# Changing a minibinder against a HAD family hydrolase

Our target is a HAD family hydrolase from the Bacteroidota/Chlorobiota group.

Target sequence: MPVRALTIDFWNTMVVAHVNGERRRTERFAHLVRTVRRHRPDLAEPAIQAALQRAIDRFDASWRHRHITPTTPEIVAGIWRELDLQVPEDDHVGTVRVFEEGLLAAPPALVDGLAETLAWAAGRYRLAIISDTMFSPGRVIRQWLDRHGLLPYFDAFVFSDETGFSKPDARAFEQAAAALSLSPTDLVHIGDLRRTDVRGARGVGARAVLFTGVHQDDDGPEPDTVLPRWQDLPALLRPA

Starting binder: MRLTAKERAQGHKKIVEKILEANKEDPLVDNFLAYQMLPVIAKLEKFIESGKKEEAKEAEEEYFKLMRALQ

Modelled complex:
């Protein structure tokens, strides 16, 4: 089957997600502490941290087992409920903004070779992003792409905070293919996780490429091909 | 080259330790990250010591949950 389009994961495929991750977390938590303490100065930092951790645990369970992505407003609202807080709307909106836009304030690094490879690929294939999100929504990821001059390469986007469902749900791949006026079988999907990227792509008849340039995931089905460096993609896509 | 489970755990541990070291001078950052990161380091170390498959799976799941929360 000829390759007509590439669908590409964002986290740990296009970017090295842990770069500046501690800054994003620190800024999010510091804002949360300040906001909570304005209304409940008696709440200790460990109690606030525990509420945030329980929200993260609920997100992980939803993402991992139900393939559903709660939005950042929903995650933050859950934190207020954990702490038995009623915060003013402005505080809620402000906290959501800090959580969502942390990506821009403390950006991750581009994976080596990505920008050059996208420029090469955009002249040859249709391109889409299929990404699960957590705190940083598709709206903010598009802004990050724009800042790096990468936004114009992409013809379509599927972000789980916008659709509500996450990989390996077939709808993520079906929506990307539909947006490109293609069948899922025309796609080559490139991502770093076996359970989501590989299982999802293979489940719809797309070719599954496991990117191993940031880390090596071993939890899930075998990919059709392994991509250790972006620079290897042209050779991987060459007809036999 | 496919890494072994132990090699991956060693790499994951190094990443978490690097994050902690980079922020050790800020007490809010150090305390918060240490509360979330120390249990993950402990699980990674337990797997590295034991080599048990079930401990490898648990440690990797906790590591990736930690890393996703940084996104």

All the structures and binding effects we discuss are computed rather than measured.

1. We begin with R to E at binder position 68, in helix 3. In the prediction, this mutant looks like a far worse binder than the starting design. The arginine forms a salt bridge with target D60 and rests against target W63 and M134. The mutant cannot be placed reliably, plausibly because glutamate turns attraction to D60 into repulsion.

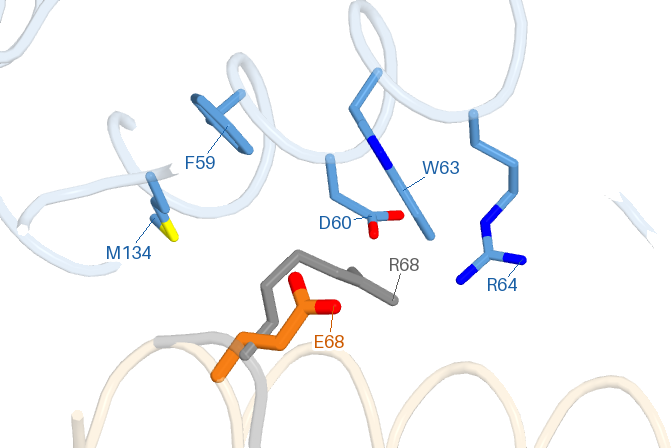
R to E at position 68, laid onto the earlier pose, with the old side chain gray, the new orange, and target residues including D60, W63 and M134 blue. Throughout, dashed lines are the polar contacts of just the one model drawn; the text follows the consensus of the predictions, so the two can differ.

2. F to H at position 32, in helix 2, is predicted to be affinity-reducing. Phenylalanine lies against target R25, whereas histidine touches target F29 and hydrogen-bonds to target Q49. Those contacts apparently do not make up for losing the larger ring against the arginine.

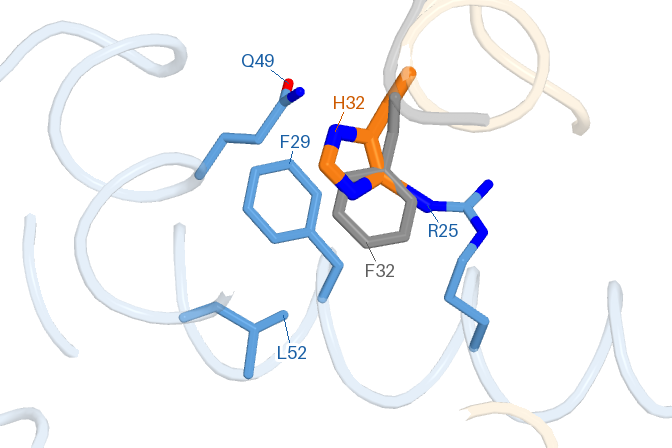
F to H at position 32, with target R25, F29 and Q49.

3. R to F at position 68 pushes predicted binding downward. The ring keeps target W63 and M134 and adds target F59, but cannot form the salt bridge to target D60. That suggests packing alone does not replace the charge.

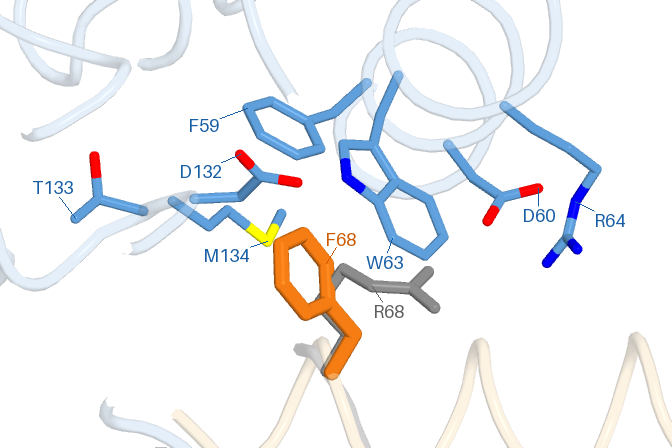
R to F at position 68, with target F59, D60, W63 and M134.

4. With R to P at position 68, the binder's hold is expected to loosen greatly, and no dependable bound arrangement emerges. Proline gives up the pairing with target D60 and, lacking a backbone amide hydrogen, probably disturbs helix 3 too.

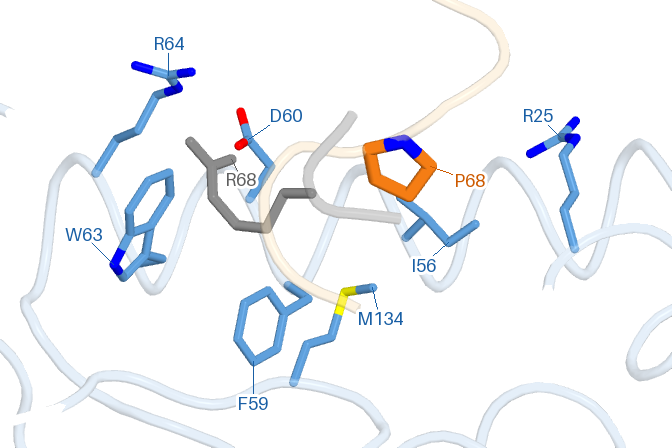
R to P at position 68, with target D60, W63 and M134.

5. For K to Y at position 65, also in helix 3, the predicted direction is steeply downward. Lysine makes a salt bridge with target D57 and lies along target I56 and D60. The mutant's placement is uncertain, but a bulky neutral ring seems a poor match for this acidic patch.

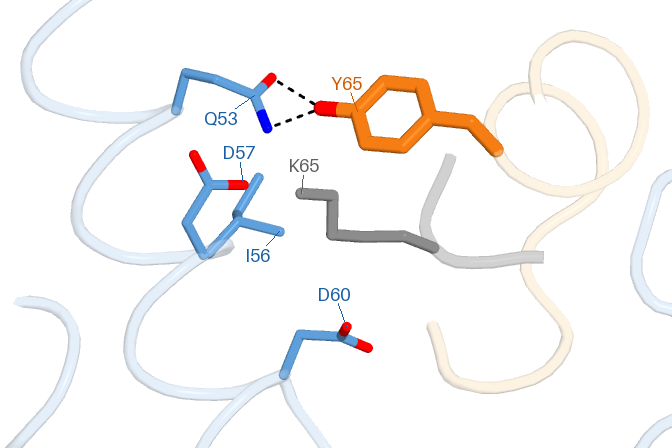
K to Y at position 65, with target I56, D57 and D60.

6. Q to R at position 71, the binder's C-terminal residue, looks neither better nor worse in the prediction. Both residues sit against target W11 and hydrogen-bond through their backbone to target R28 and S136, which may be why the swap matters little. We keep glutamine.

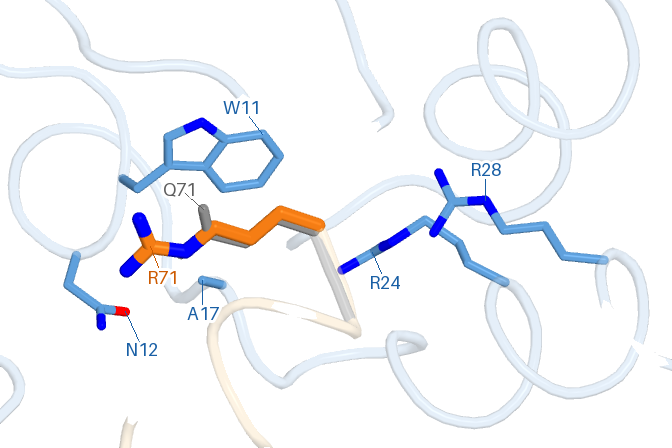
Q to R at position 71, with target W11 and R28.

7. L to M at position 70, at the end of helix 3, is computed to be affinity-neutral. Methionine retains the packing against target G21 and R25 and the backbone hydrogen bond to target R24, and also reaches target H18 and E22. Elsewhere, contacts come and go, perhaps cancelling the gain. Leucine stays.

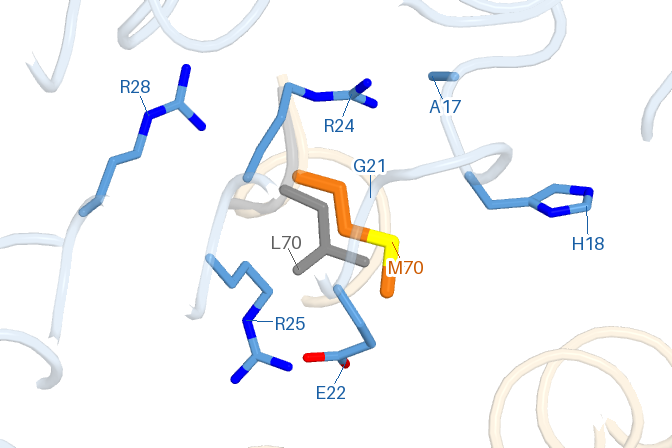
L to M at position 70, with target H18, G21, E22 and R25.

8. F to P at position 64 sends modelled binding downward. Phenylalanine leans on target H215, while proline has no lasting contact with the target. Lost packing and a strained helix 3 are both plausible causes, and this mutant cannot separate them.

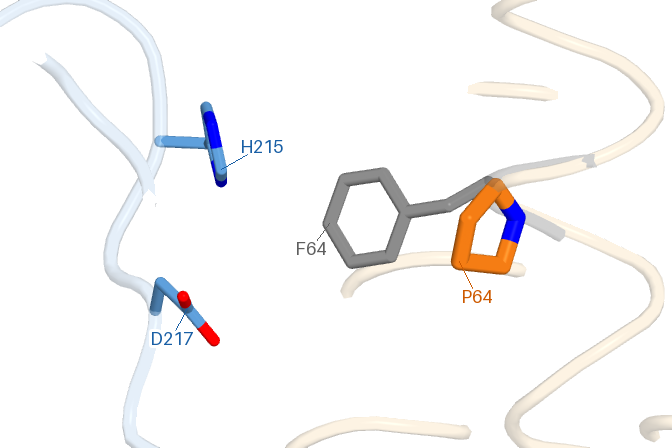
F to P at position 64, with target H215 and D217.

9. With F to I at position 32, the grip is expected to loosen. Like histidine, isoleucine leaves target R25 and meets target F29. Being hydrophobic appears not to be enough here, and the broad, flat face of phenylalanine may be what counts.

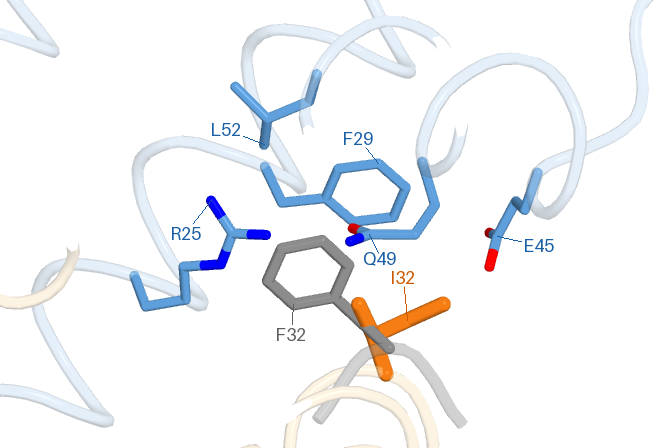
F to I at position 32, with target R25 and F29.

10. For Q to Y at position 36, in helix 2, the binding prediction points down. Glutamine hydrogen-bonds to target R25 and Q53. Tyrosine bonds to target Q49 instead and packs against it and Q53, which seems a poor exchange for the original polar links.

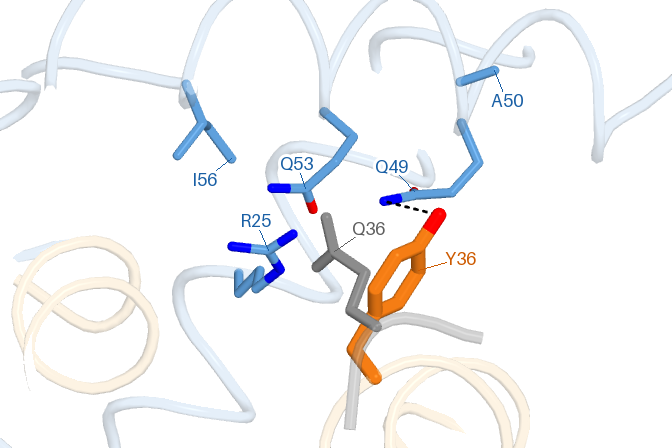
Q to Y at position 36, with target R25, Q49 and Q53.

11. A to P at position 69 gives a far worse predicted binder than the working design. Alanine, in helix 3, nestles against target I56. With proline the binder shifts on the target and this position meets target W63, possibly because the helix is distorted.

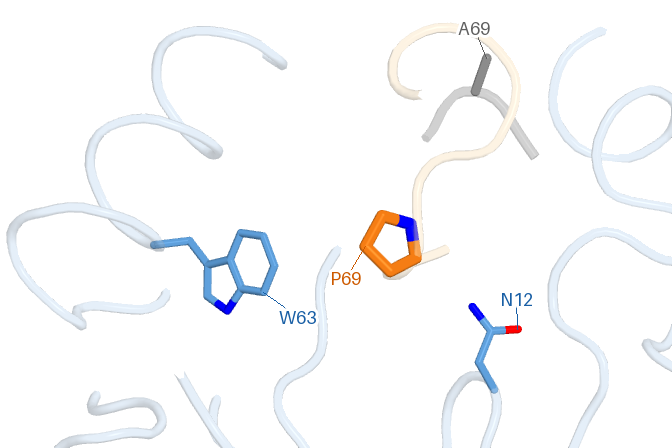
A to P at position 69, with the old binder laid onto the new pose beside target N12 and W63.

12. M to K at position 1, in the opening loop, is predicted to be affinity-enhancing. Both residues make the same backbone hydrogen bond to target Q216, so the contacts do not explain the gain. A positive charge might suit the target's acidic stretch from D217 to E222, though that is conjecture. This mutant becomes the working design.

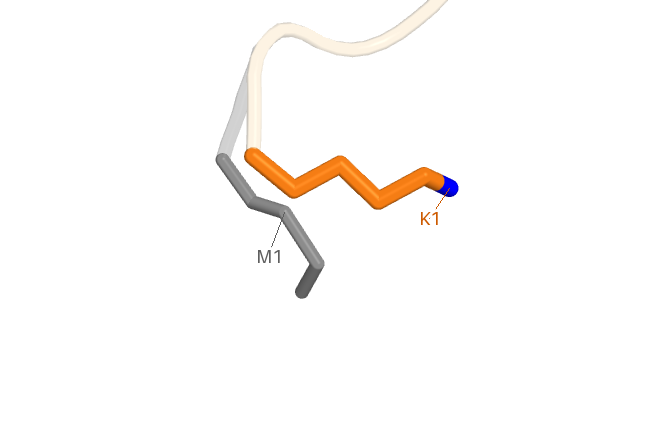
M to K at position 1, with no target residue close enough to draw.

13. A to R at position 69 drives predicted binding sharply downward. The alanine touches target I56, and with arginine the binder has no convincing placement. Together with the proline result, this suggests a site for a small, helix-friendly residue.

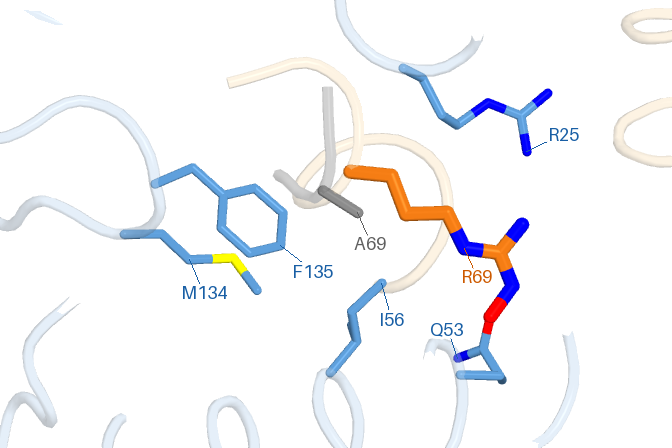
A to R at position 69, with target I56, M134 and F135.

14. With L to K at position 28, in the loop before helix 2, the hold is expected to stay about the same. Either side chain only grazes target T26, so there is probably little to gain or lose. The working design keeps leucine.

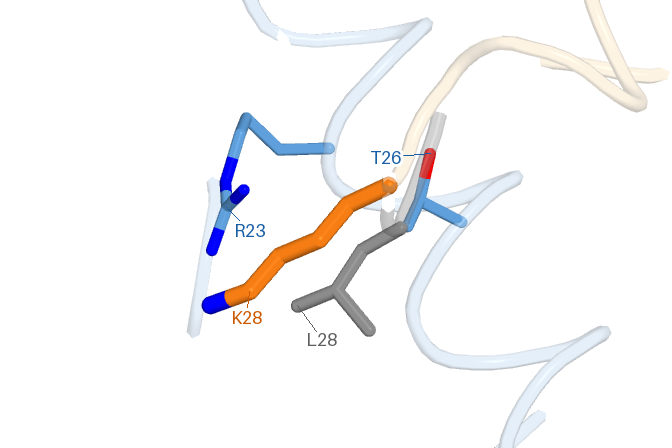
L to K at position 28, with target R23 and T26.

15. For V to A at position 29, in the same loop, the predicted direction is upward. Valine contacts target T26, whereas alanine settles against target E22 and R23, and binder L28 now reaches R23 too. The smaller side chain may let the loop seat better, even though binder K1 and L3 lose their backbone hydrogen bonds to target Q216. We carry this change forward alongside K1.

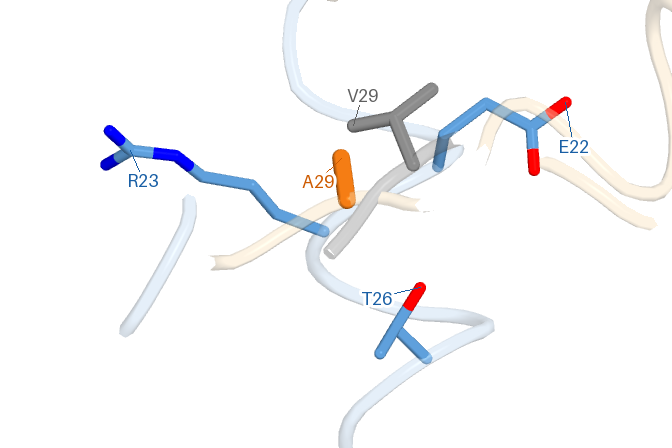
V to A at position 29, with the old binder laid onto the new pose beside target E22, R23 and T26.

16. F to Y at position 32 is predicted to bind about as well as the working design. Both residues now pack against target R25 and Q49 and make a backbone hydrogen bond to target E22. This fits the idea that the six-membered ring matters and the hydroxyl adds little. Phenylalanine stays.

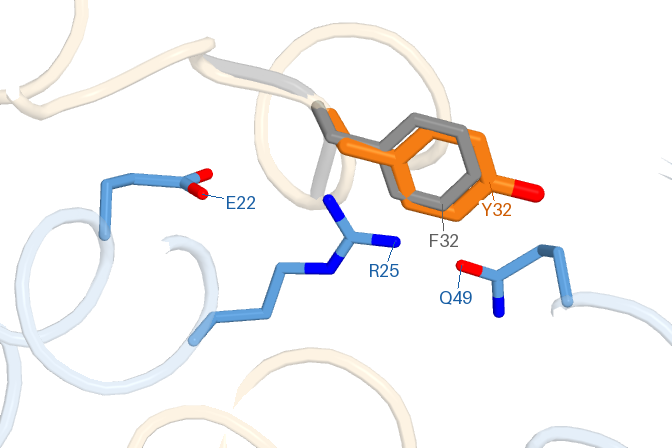
F to Y at position 32, with target E22, R25 and Q49.

17. L to H at position 70 comes out as affinity-neutral in the computation. Histidine preserves the contacts with target H18, G21 and E22 and the backbone bond to target R24. It adds a hydrogen bond to E22, perhaps offset by the cost of shedding water. We retain leucine.

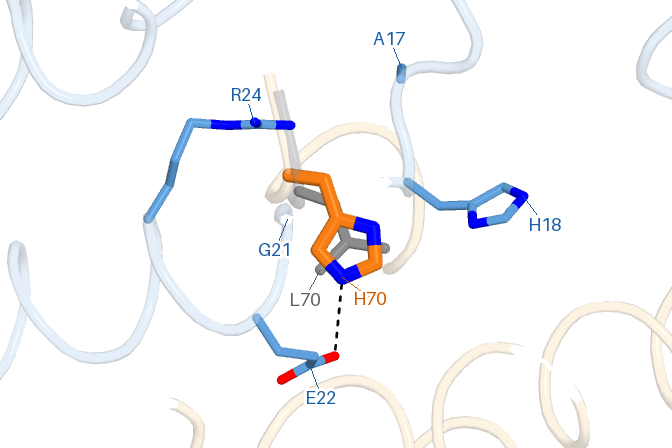
L to H at position 70, with target H18, G21, E22 and R24.

The best design overall combines M to K at position 1 with V to A at position 29. It is predicted to bind far better than the starting design, with a confidently modelled interface.

Final binder: KRLTAKERAQGHKKIVEKILEANKEDPLADNFLAYQMLPVIAKLEKFIESGKKEEAKEAEEEYFKLMRALQ

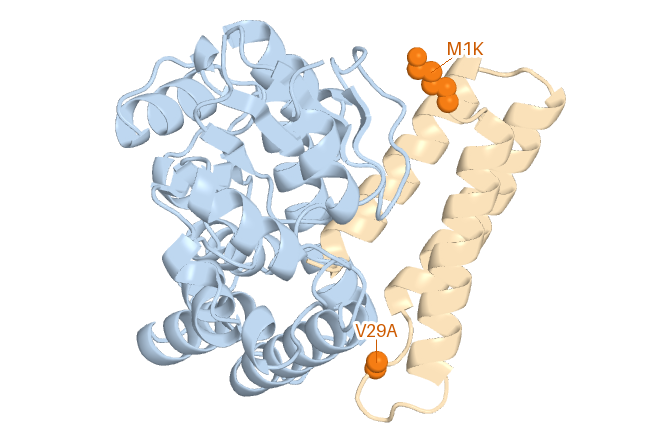
The final complex, with the target pale blue, the binder pale orange, and the changed side chains, K1 and A29, as orange spheres.

So what does this target want? In binder helix 3, the predictions favor positive side chains at 65 and 68, facing target D57 and D60, with phenylalanine at 64 against target H215 and a small alanine at 69. In helix 2, they favor phenylalanine or tyrosine at 32 against target R25, and glutamine over tyrosine at 36. In the loops, they prefer alanine to valine at 29 and lysine to methionine at 1. Binder R2 and R8 also pair with target D218, although no mutant tests them.

Binder positions 28, 70 and 71 tolerate the changes tried, with the latter two keeping their backbone hydrogen bonds. The predictions argue against proline at 64, 68 or 69, losing the positive charge at 65 or 68, a long side chain at 69, and histidine or isoleucine at 32.